The target is a DUF3558 family protein from Rhodococcus.

Target sequence: MPPAKPALAALLCGLTTLSGCAMTTPGTAVHTGPAGDLFISCTIPDDALLAAGLDPATERVGFFGEHFTHAKLCRWDGPWYSISIFAMTDTIEQIISDPSYTGIRDITVADRDAVLFRDVYDPRDAFCLLGYTTRGGTILFSGIESSTVDDGGDICTATTDVARALDHVIPR

Starting minibinder: MPKLDIKAKFDEFLDFIEQAVNNLDELEKEFKKDEAYFRQVLKDHPELAADFEYLYIIFKQEYRRKVKELKQ

Predicted complex (target, then binder):
Amino acid sequence: MPPAKPALAALLCGLTTLSGCAMTTPGTAVHTGPAGDLFISCTIPDDALLAAGLDPATERVGFFGEHFTHAKLCRWDGPWYSISIFAMTDTIEQIISDPSYTGIRDITVADRDAVLFRDVYDPRDAFCLLGYTTRGGTILFSGIESSTVDDGGDICTATTDVARALDHVIPR
Amino acid sequence: MPKLDIKAKFDEFLDFIEQAVNNLDELEKEFKKDEAYFRQVLKDHPELAADFEYLYIIFKQEYRRKVKELKQ
Repeated sequence: MPPAKPALAALLCGLTTLSGCAMTTPGTAVHTGPAGDLFISCTIPDDALLAAGLDPATERVGFFGEHFTHAKLCRWDGPWYSISIFAMTDTIEQIISDPSYTGIRDITVADRDAVLFRDVYDPRDAFCLLGYTTRGGTILFSGIESSTVDDGGDICTATTDVARALDHVIPR
Repeated sequence: MPKLDIKAKFDEFLDFIEQAVNNLDELEKEFKKDEAYFRQVLKDHPELAADFEYLYIIFKQEYRRKVKELKQ
């Protein structure tokens, strides 16, 4: 009995090769966007925000509702502060080289080598910044005390705690 | 100095770096002038610090970005 189709073996090899090539595509586990651009923190899931103490219903895109071409930024309210998460094209070294930044400390947050710093024009200690490098840009957490509530604690502790709680959704 | 004046000044800076400036010397002069304005506002209106320090991150990033662009 002649074999029905000897070409079937060649077709199966072709299909196997295509499947293997598709499996080697990087980036699906490390960052959530295929754009090759900055991380978009508005893509953080609501349940992750809630677990970090942030209110998803207060989400704001950009600054005064405006988008920036070279920085992506989303903001949420916590109980006595707001948190902005920037993704920026400047390196952390470029950012902290500005003379208005002070109190620069190296810290570790969820195994990331991060920098914690303040602004010299913040005598009330109402702001705190925490930054680190990722494949999706320099990530900068900005914690800002709410002007409408009583003092709730240390803003750098709150900012660091949010960054730690959200670490699993931030690209490496 | 009301919040709207601070936002208007920031918007003027963004317009300047996008449309008007084409060399590093002009950019640095405008940046120093606007930085001095923002520093004075924070000194005179410390109650605006929380609303205003937010602007500094974007203001400084846009300056650094434009410097990098003009050097290329």

All structures and effects on binding here are a model's predictions, and none has been measured.

## Trial 1: Position 58

With leucine in place of Ile58, in the binder's third helix, predicted affinity stays about the same. Isoleucine packs against the target's Phe68 and Phe86. Leucine keeps both and reaches Leu73, while the binder's Tyr54 stops packing against target Ser84. Either branched hydrocarbon seems to suit this greasy patch, and the starting design remains the incumbent, the best so far.

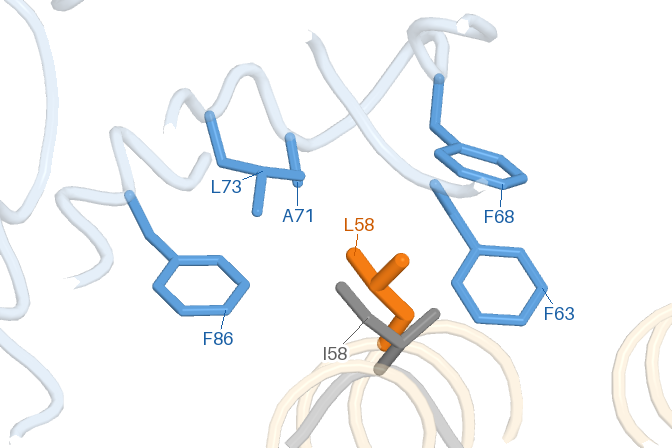
Leucine in place of Ile58 near target Phe68, Leu73 and Phe86, with the old side chain gray, the new one orange and target residues blue. Dashes in these pictures mark polar contacts in a single prediction; the text goes by what most predictions agree on, which may be fewer bonds.

## Trial 2: Positions 39 and 60

There is reason to expect that glutamine in place of Arg39, together with arginine in place of Lys60, makes binding stronger. In the second helix, Gln39 rests on the target's Tyr121, as arginine did. In the third, Arg60 keeps lysine's salt bridge to target Asp119 and lies against Asp98 and Ser100, but gives up the Asp98 salt bridge, the Ser100 hydrogen bond and the contact with Tyr101.

Elsewhere, the binder's Glu35 meets target Tyr121 and its Ala49 meets Phe127. This mix of gains and losses offers no clear explanation, and neither change can take sole credit. Both go into the new incumbent.

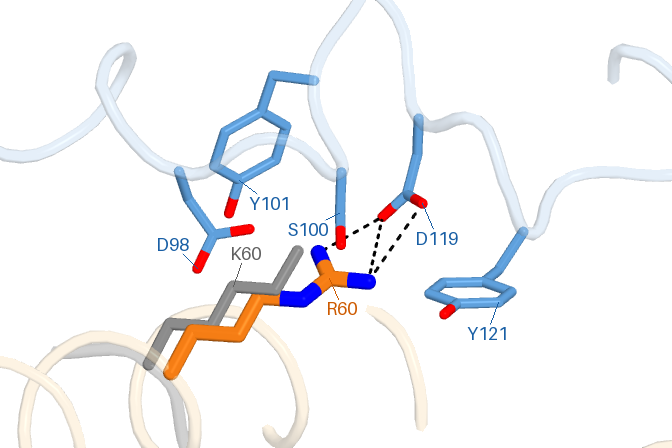
Arginine in place of Lys60, with target Asp98, Ser100, Tyr101 and Asp119.

## Trial 3: Position 10

With leucine in place of Phe10, the interface is predicted to become far weaker. From the first helix, phenylalanine packs against the target's Phe63 and Phe68. The variant has no reliable bound structure to inspect, so we can only infer that, in this design, the larger ring helps seat the helix. Phe10 stays.

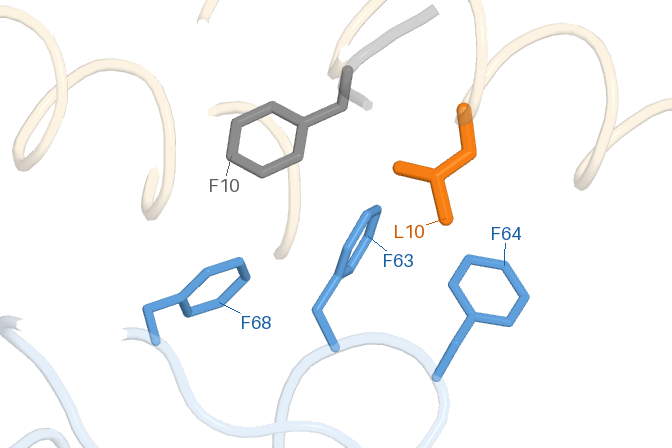
Leucine in place of Phe10, overlaid on the incumbent's pose near target Phe63 and Phe68.

## Trial 4: Position 3

Relative to the incumbent, tyrosine in place of Lys3 leaves the modelled association essentially unaltered. Both residues lean on the target's Phe64 from the first helix. Tyrosine removes a positive charge close to the target's Arg60 and Arg75, which should ease repulsion, but the binder's Ala50 loses its backbone hydrogen bond to Arg75. With no net benefit, the change is set aside.

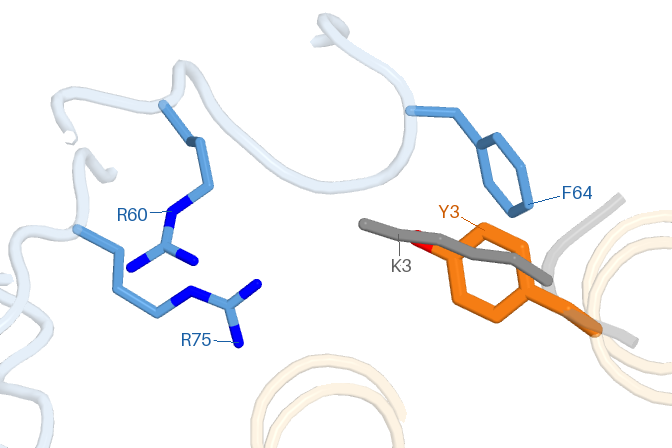
Tyrosine in place of Lys3, with target Arg60, Phe64 and Arg75.

## Trial 5: Positions 54 and 58

Given glutamine in place of Tyr54 and arginine in place of Ile58, the binder's hold is expected to loosen sharply. In the incumbent, these third-helix neighbors cover the target's Phe63, Phe68, Leu73 and Phe86. The variant cannot be placed with confidence. Burying a charge among those hydrophobic residues is probably costly, though this trial alone cannot separate the two changes. Neither is kept.

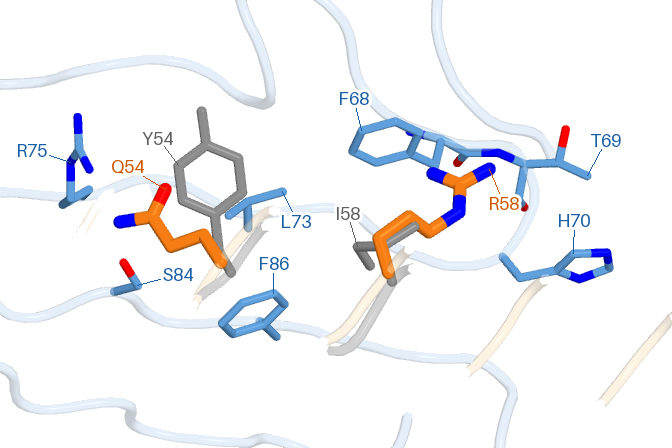
Glutamine in place of Tyr54 and arginine in place of Ile58, overlaid on the incumbent's pose near target Phe68, Leu73, Ser84 and Phe86.

## Trial 6: Positions 7 and 60

The binder bearing methionine in place of Lys7 and histidine in place of Arg60 is predicted to engage the target far less tightly than the incumbent. Lys7, in the first helix, lies against the target's Phe63 and Phe64, while binder Arg60 pairs with target Asp119. No dependable pose emerges for the variant. Histidine is shorter than arginine and mostly neutral, so it may forfeit that salt bridge, but methionine could also be responsible. Both are dropped.

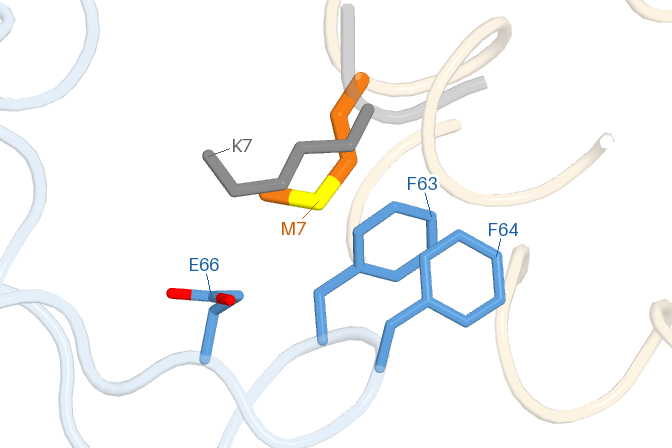
Methionine in place of Lys7, with target Phe63, Phe64 and Glu66.

## Trial 7: Position 62

Next comes alanine in place of Glu62, and computed affinity worsens. This third-helix glutamate only grazes the target's His70, and alanine makes no lasting contact. An acid may be useful beside histidine, but so faint a contact hardly explains the decline. Glu62 stays.

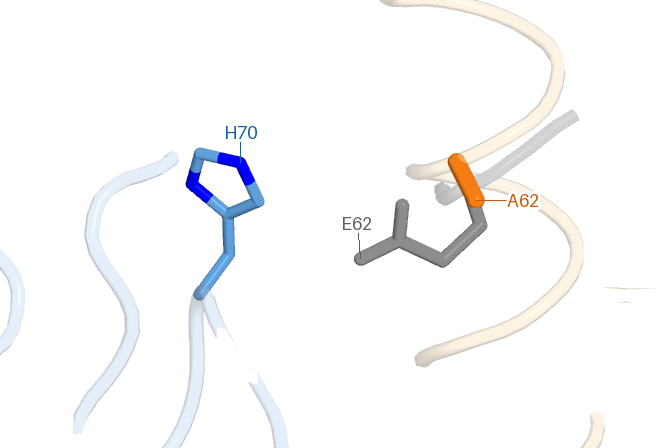
Alanine in place of Glu62, with target His70.

## Trial 8: Position 10

We can expect arginine in place of Phe10 to make binding much weaker. The variant has no trustworthy pose. A charged side chain is presumably a poor substitute for a ring nestled against the target's Phe63 and Phe68, and the incumbent stands.

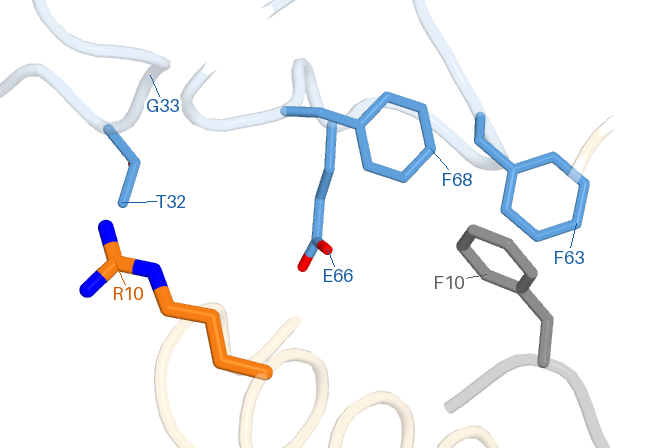
Arginine in place of Phe10, overlaid on the incumbent's pose near target Phe63, Glu66 and Phe68.

## Trial 9: Position 65

With glutamine in place of Arg65, the modelled interface becomes weaker. Late in the third helix, arginine packs against the target's His70 and forms a salt bridge with Asp90. Glutamine keeps the packing but offers Asp90 only a neutral hydrogen bond. The binder shifts, and although its Arg64 picks up a salt bridge to Asp90, its Glu53 loses a hydrogen bond to target Ser142. The charge at 65 may help fix the binder's position, and Arg65 is retained.

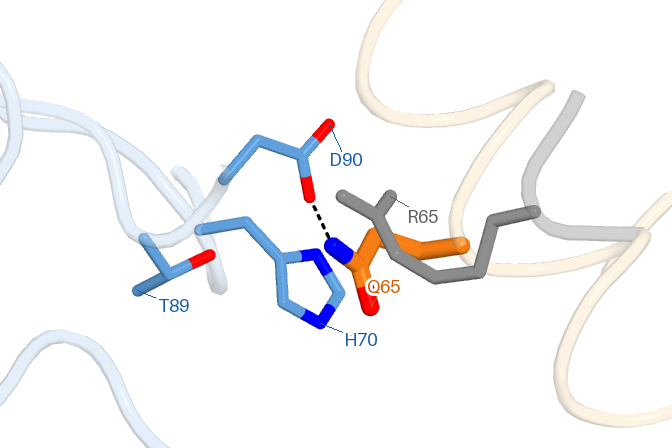
Glutamine in place of Arg65, with target His70, Thr89 and Asp90.

## Trial 10: Position 50

Compared with the incumbent, aspartate in place of Ala50 does little to the predicted association. An acid near the target's Arg75 might seem attractive, but no salt bridge forms. Both versions of this third-helix residue hydrogen-bond to Arg75 through the backbone, which may be why the side chain matters little. Ala50 stays.

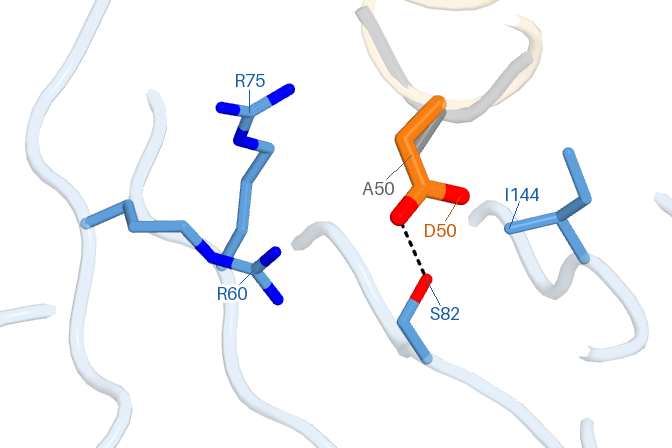
Aspartate in place of Ala50, with target Arg75, Ser82 and Ile144.

## Trial 11: Position 39

With leucine in place of Gln39, the binder's hold is expected to loosen. Both side chains pack against the target's Tyr121, so the contacts leave the loss unexplained. Glutamine's polar tip may simply be better suited beside that loop, and it is kept.

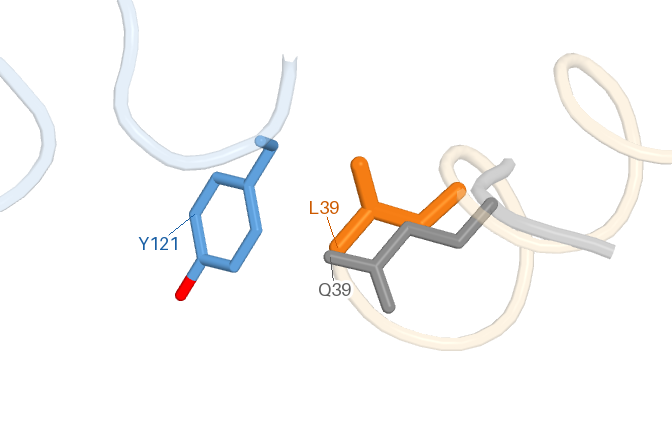
Leucine in place of Gln39, with target Tyr121.

## Trial 12: Position 54

The binder bearing only glutamine in place of Tyr54 is predicted to engage the target more tightly than the incumbent. Glutamine preserves tyrosine's packing against the target's Phe63, Leu73 and Phe86, and adds a hydrogen bond to Ser84. Its slim stem and amide tip seem to suit a hydrophobic patch bordered by a hydroxyl group.

This variant becomes the incumbent. It also points to Arg58 as the likely problem in trial 5, where the same glutamine was present.

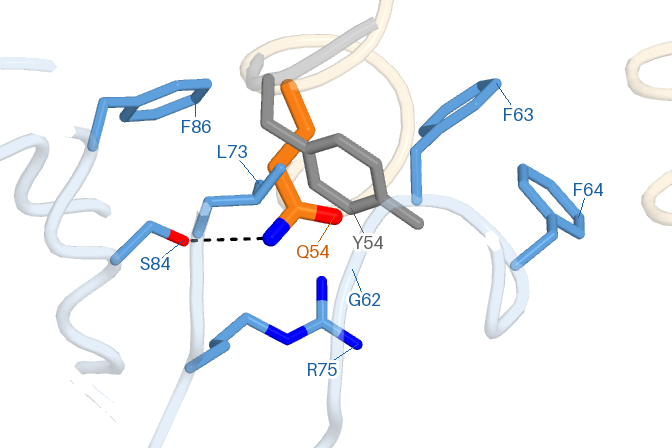
Glutamine in place of Tyr54, with target Phe63, Leu73, Ser84 and Phe86.

## Trial 13: Position 10

Now leucine in place of Phe10 is tried on the new incumbent, and predicted affinity improves. Leucine keeps the ring's contacts with the target's Phe63 and Phe68. Farther off, binder Glu53 gains packing against target Ser142 and a hydrogen bond to the backbone of Gly143.

The same change fared very badly in trial 3, and the only sequence difference is glutamine rather than tyrosine at 54. Positions 10 and 54 both touch target Phe63, so the best fit at one plausibly depends on the other. Leu10 is carried forward.

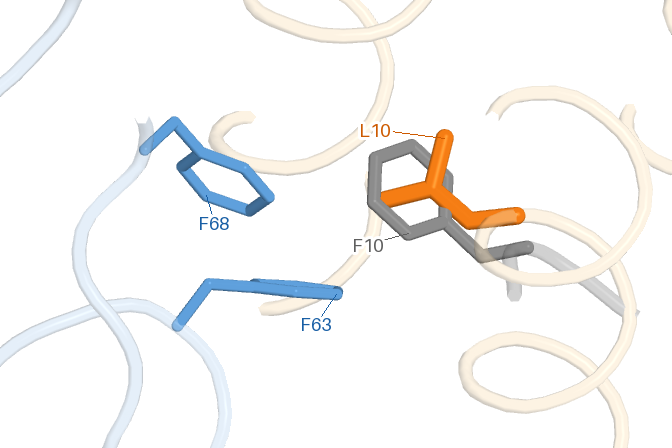
Leucine in place of Phe10, with target Phe63 and Phe68.

## Trial 14: Positions 39 and 53

Tryptophan in place of Gln39, along with histidine in place of Glu53, is expected to make binding far weaker. Tryptophan spreads beyond the target's Tyr121 to Asp119, Asp122 and Phe127. Histidine, in the third helix, keeps glutamate's hydrogen bond to target Ser142 and adds one to Asp119, but loses the one to Gly143. Meanwhile, the binder's Lys3 and Asp51 come away from target Phe64.

The new rings may crowd one side of the site at the other's expense, though neither can be blamed individually. Broader contact is no guarantee of a better design, and both changes are discarded.

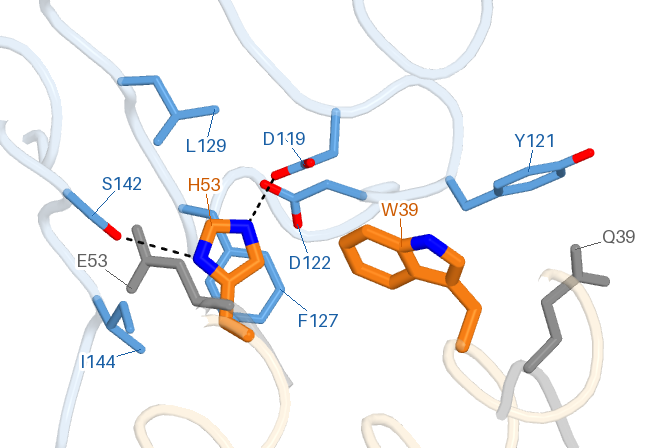
Tryptophan in place of Gln39 and histidine in place of Glu53, with target Asp119, Tyr121, Phe127 and Ser142.

## Trial 15: Position 55

With alanine in place of Leu55, the computed interface becomes stronger. Even this small third-helix side chain still touches the target's Phe63. The binder's Leu42 and Phe52 now reach target Phe127, although its Glu53 loses the Ser142 hydrogen bond and nears the like-charged Asp119. Removing bulk may let the helices settle more favorably. Ala55 is kept.

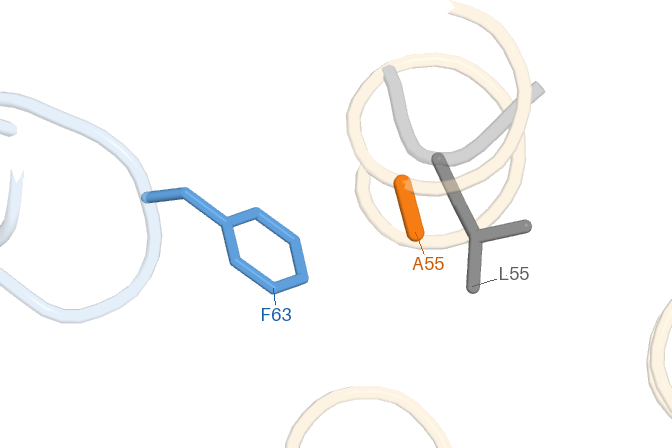
Alanine in place of Leu55, with target Phe63.

## What this target wants

The best design overall carries Leu10, Gln39, Gln54, Ala55 and Arg60, and is predicted to bind far better than the start.

Final sequence: MPKLDIKAKLDEFLDFIEQAVNNLDELEKEFKKDEAYFQQVLKDHPELAADFEQAYIIFRQEYRRKVKELKQ

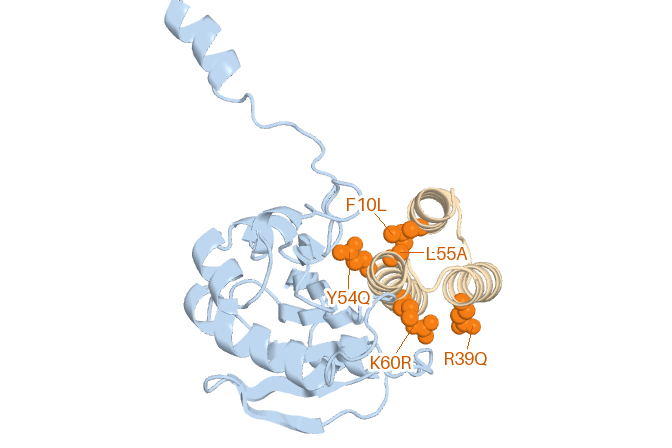
The final complex, with the target pale blue, the binder pale orange and side chains that differ from the start as orange spheres.

The predictions favor a hydrophobic center of modest size. The binder's Leu10, Ala55 and Ile58 cover the target's Phe63, Phe68 and Phe86, while its Ile57, never varied, lies against Phe86, Met88 and Leu140. Glutamine at 54 combines packing with a hydrogen bond to target Ser84, and leucine at 10 is favored only with that glutamine present.

Around this center, the predictions favor polar partners: binder Gln39 at target Tyr121, Glu62 at His70, and the positive charges of Arg60 and Arg65 at Asp98 and Asp90, respectively. The changes tried at binder positions 3 and 50 make little difference.

They argue against arginine at 10 or 58, leucine at 39, alanine at 62 and glutamine at 65. The pairings of Trp39 with His53 and Met7 with His60 are also best avoided.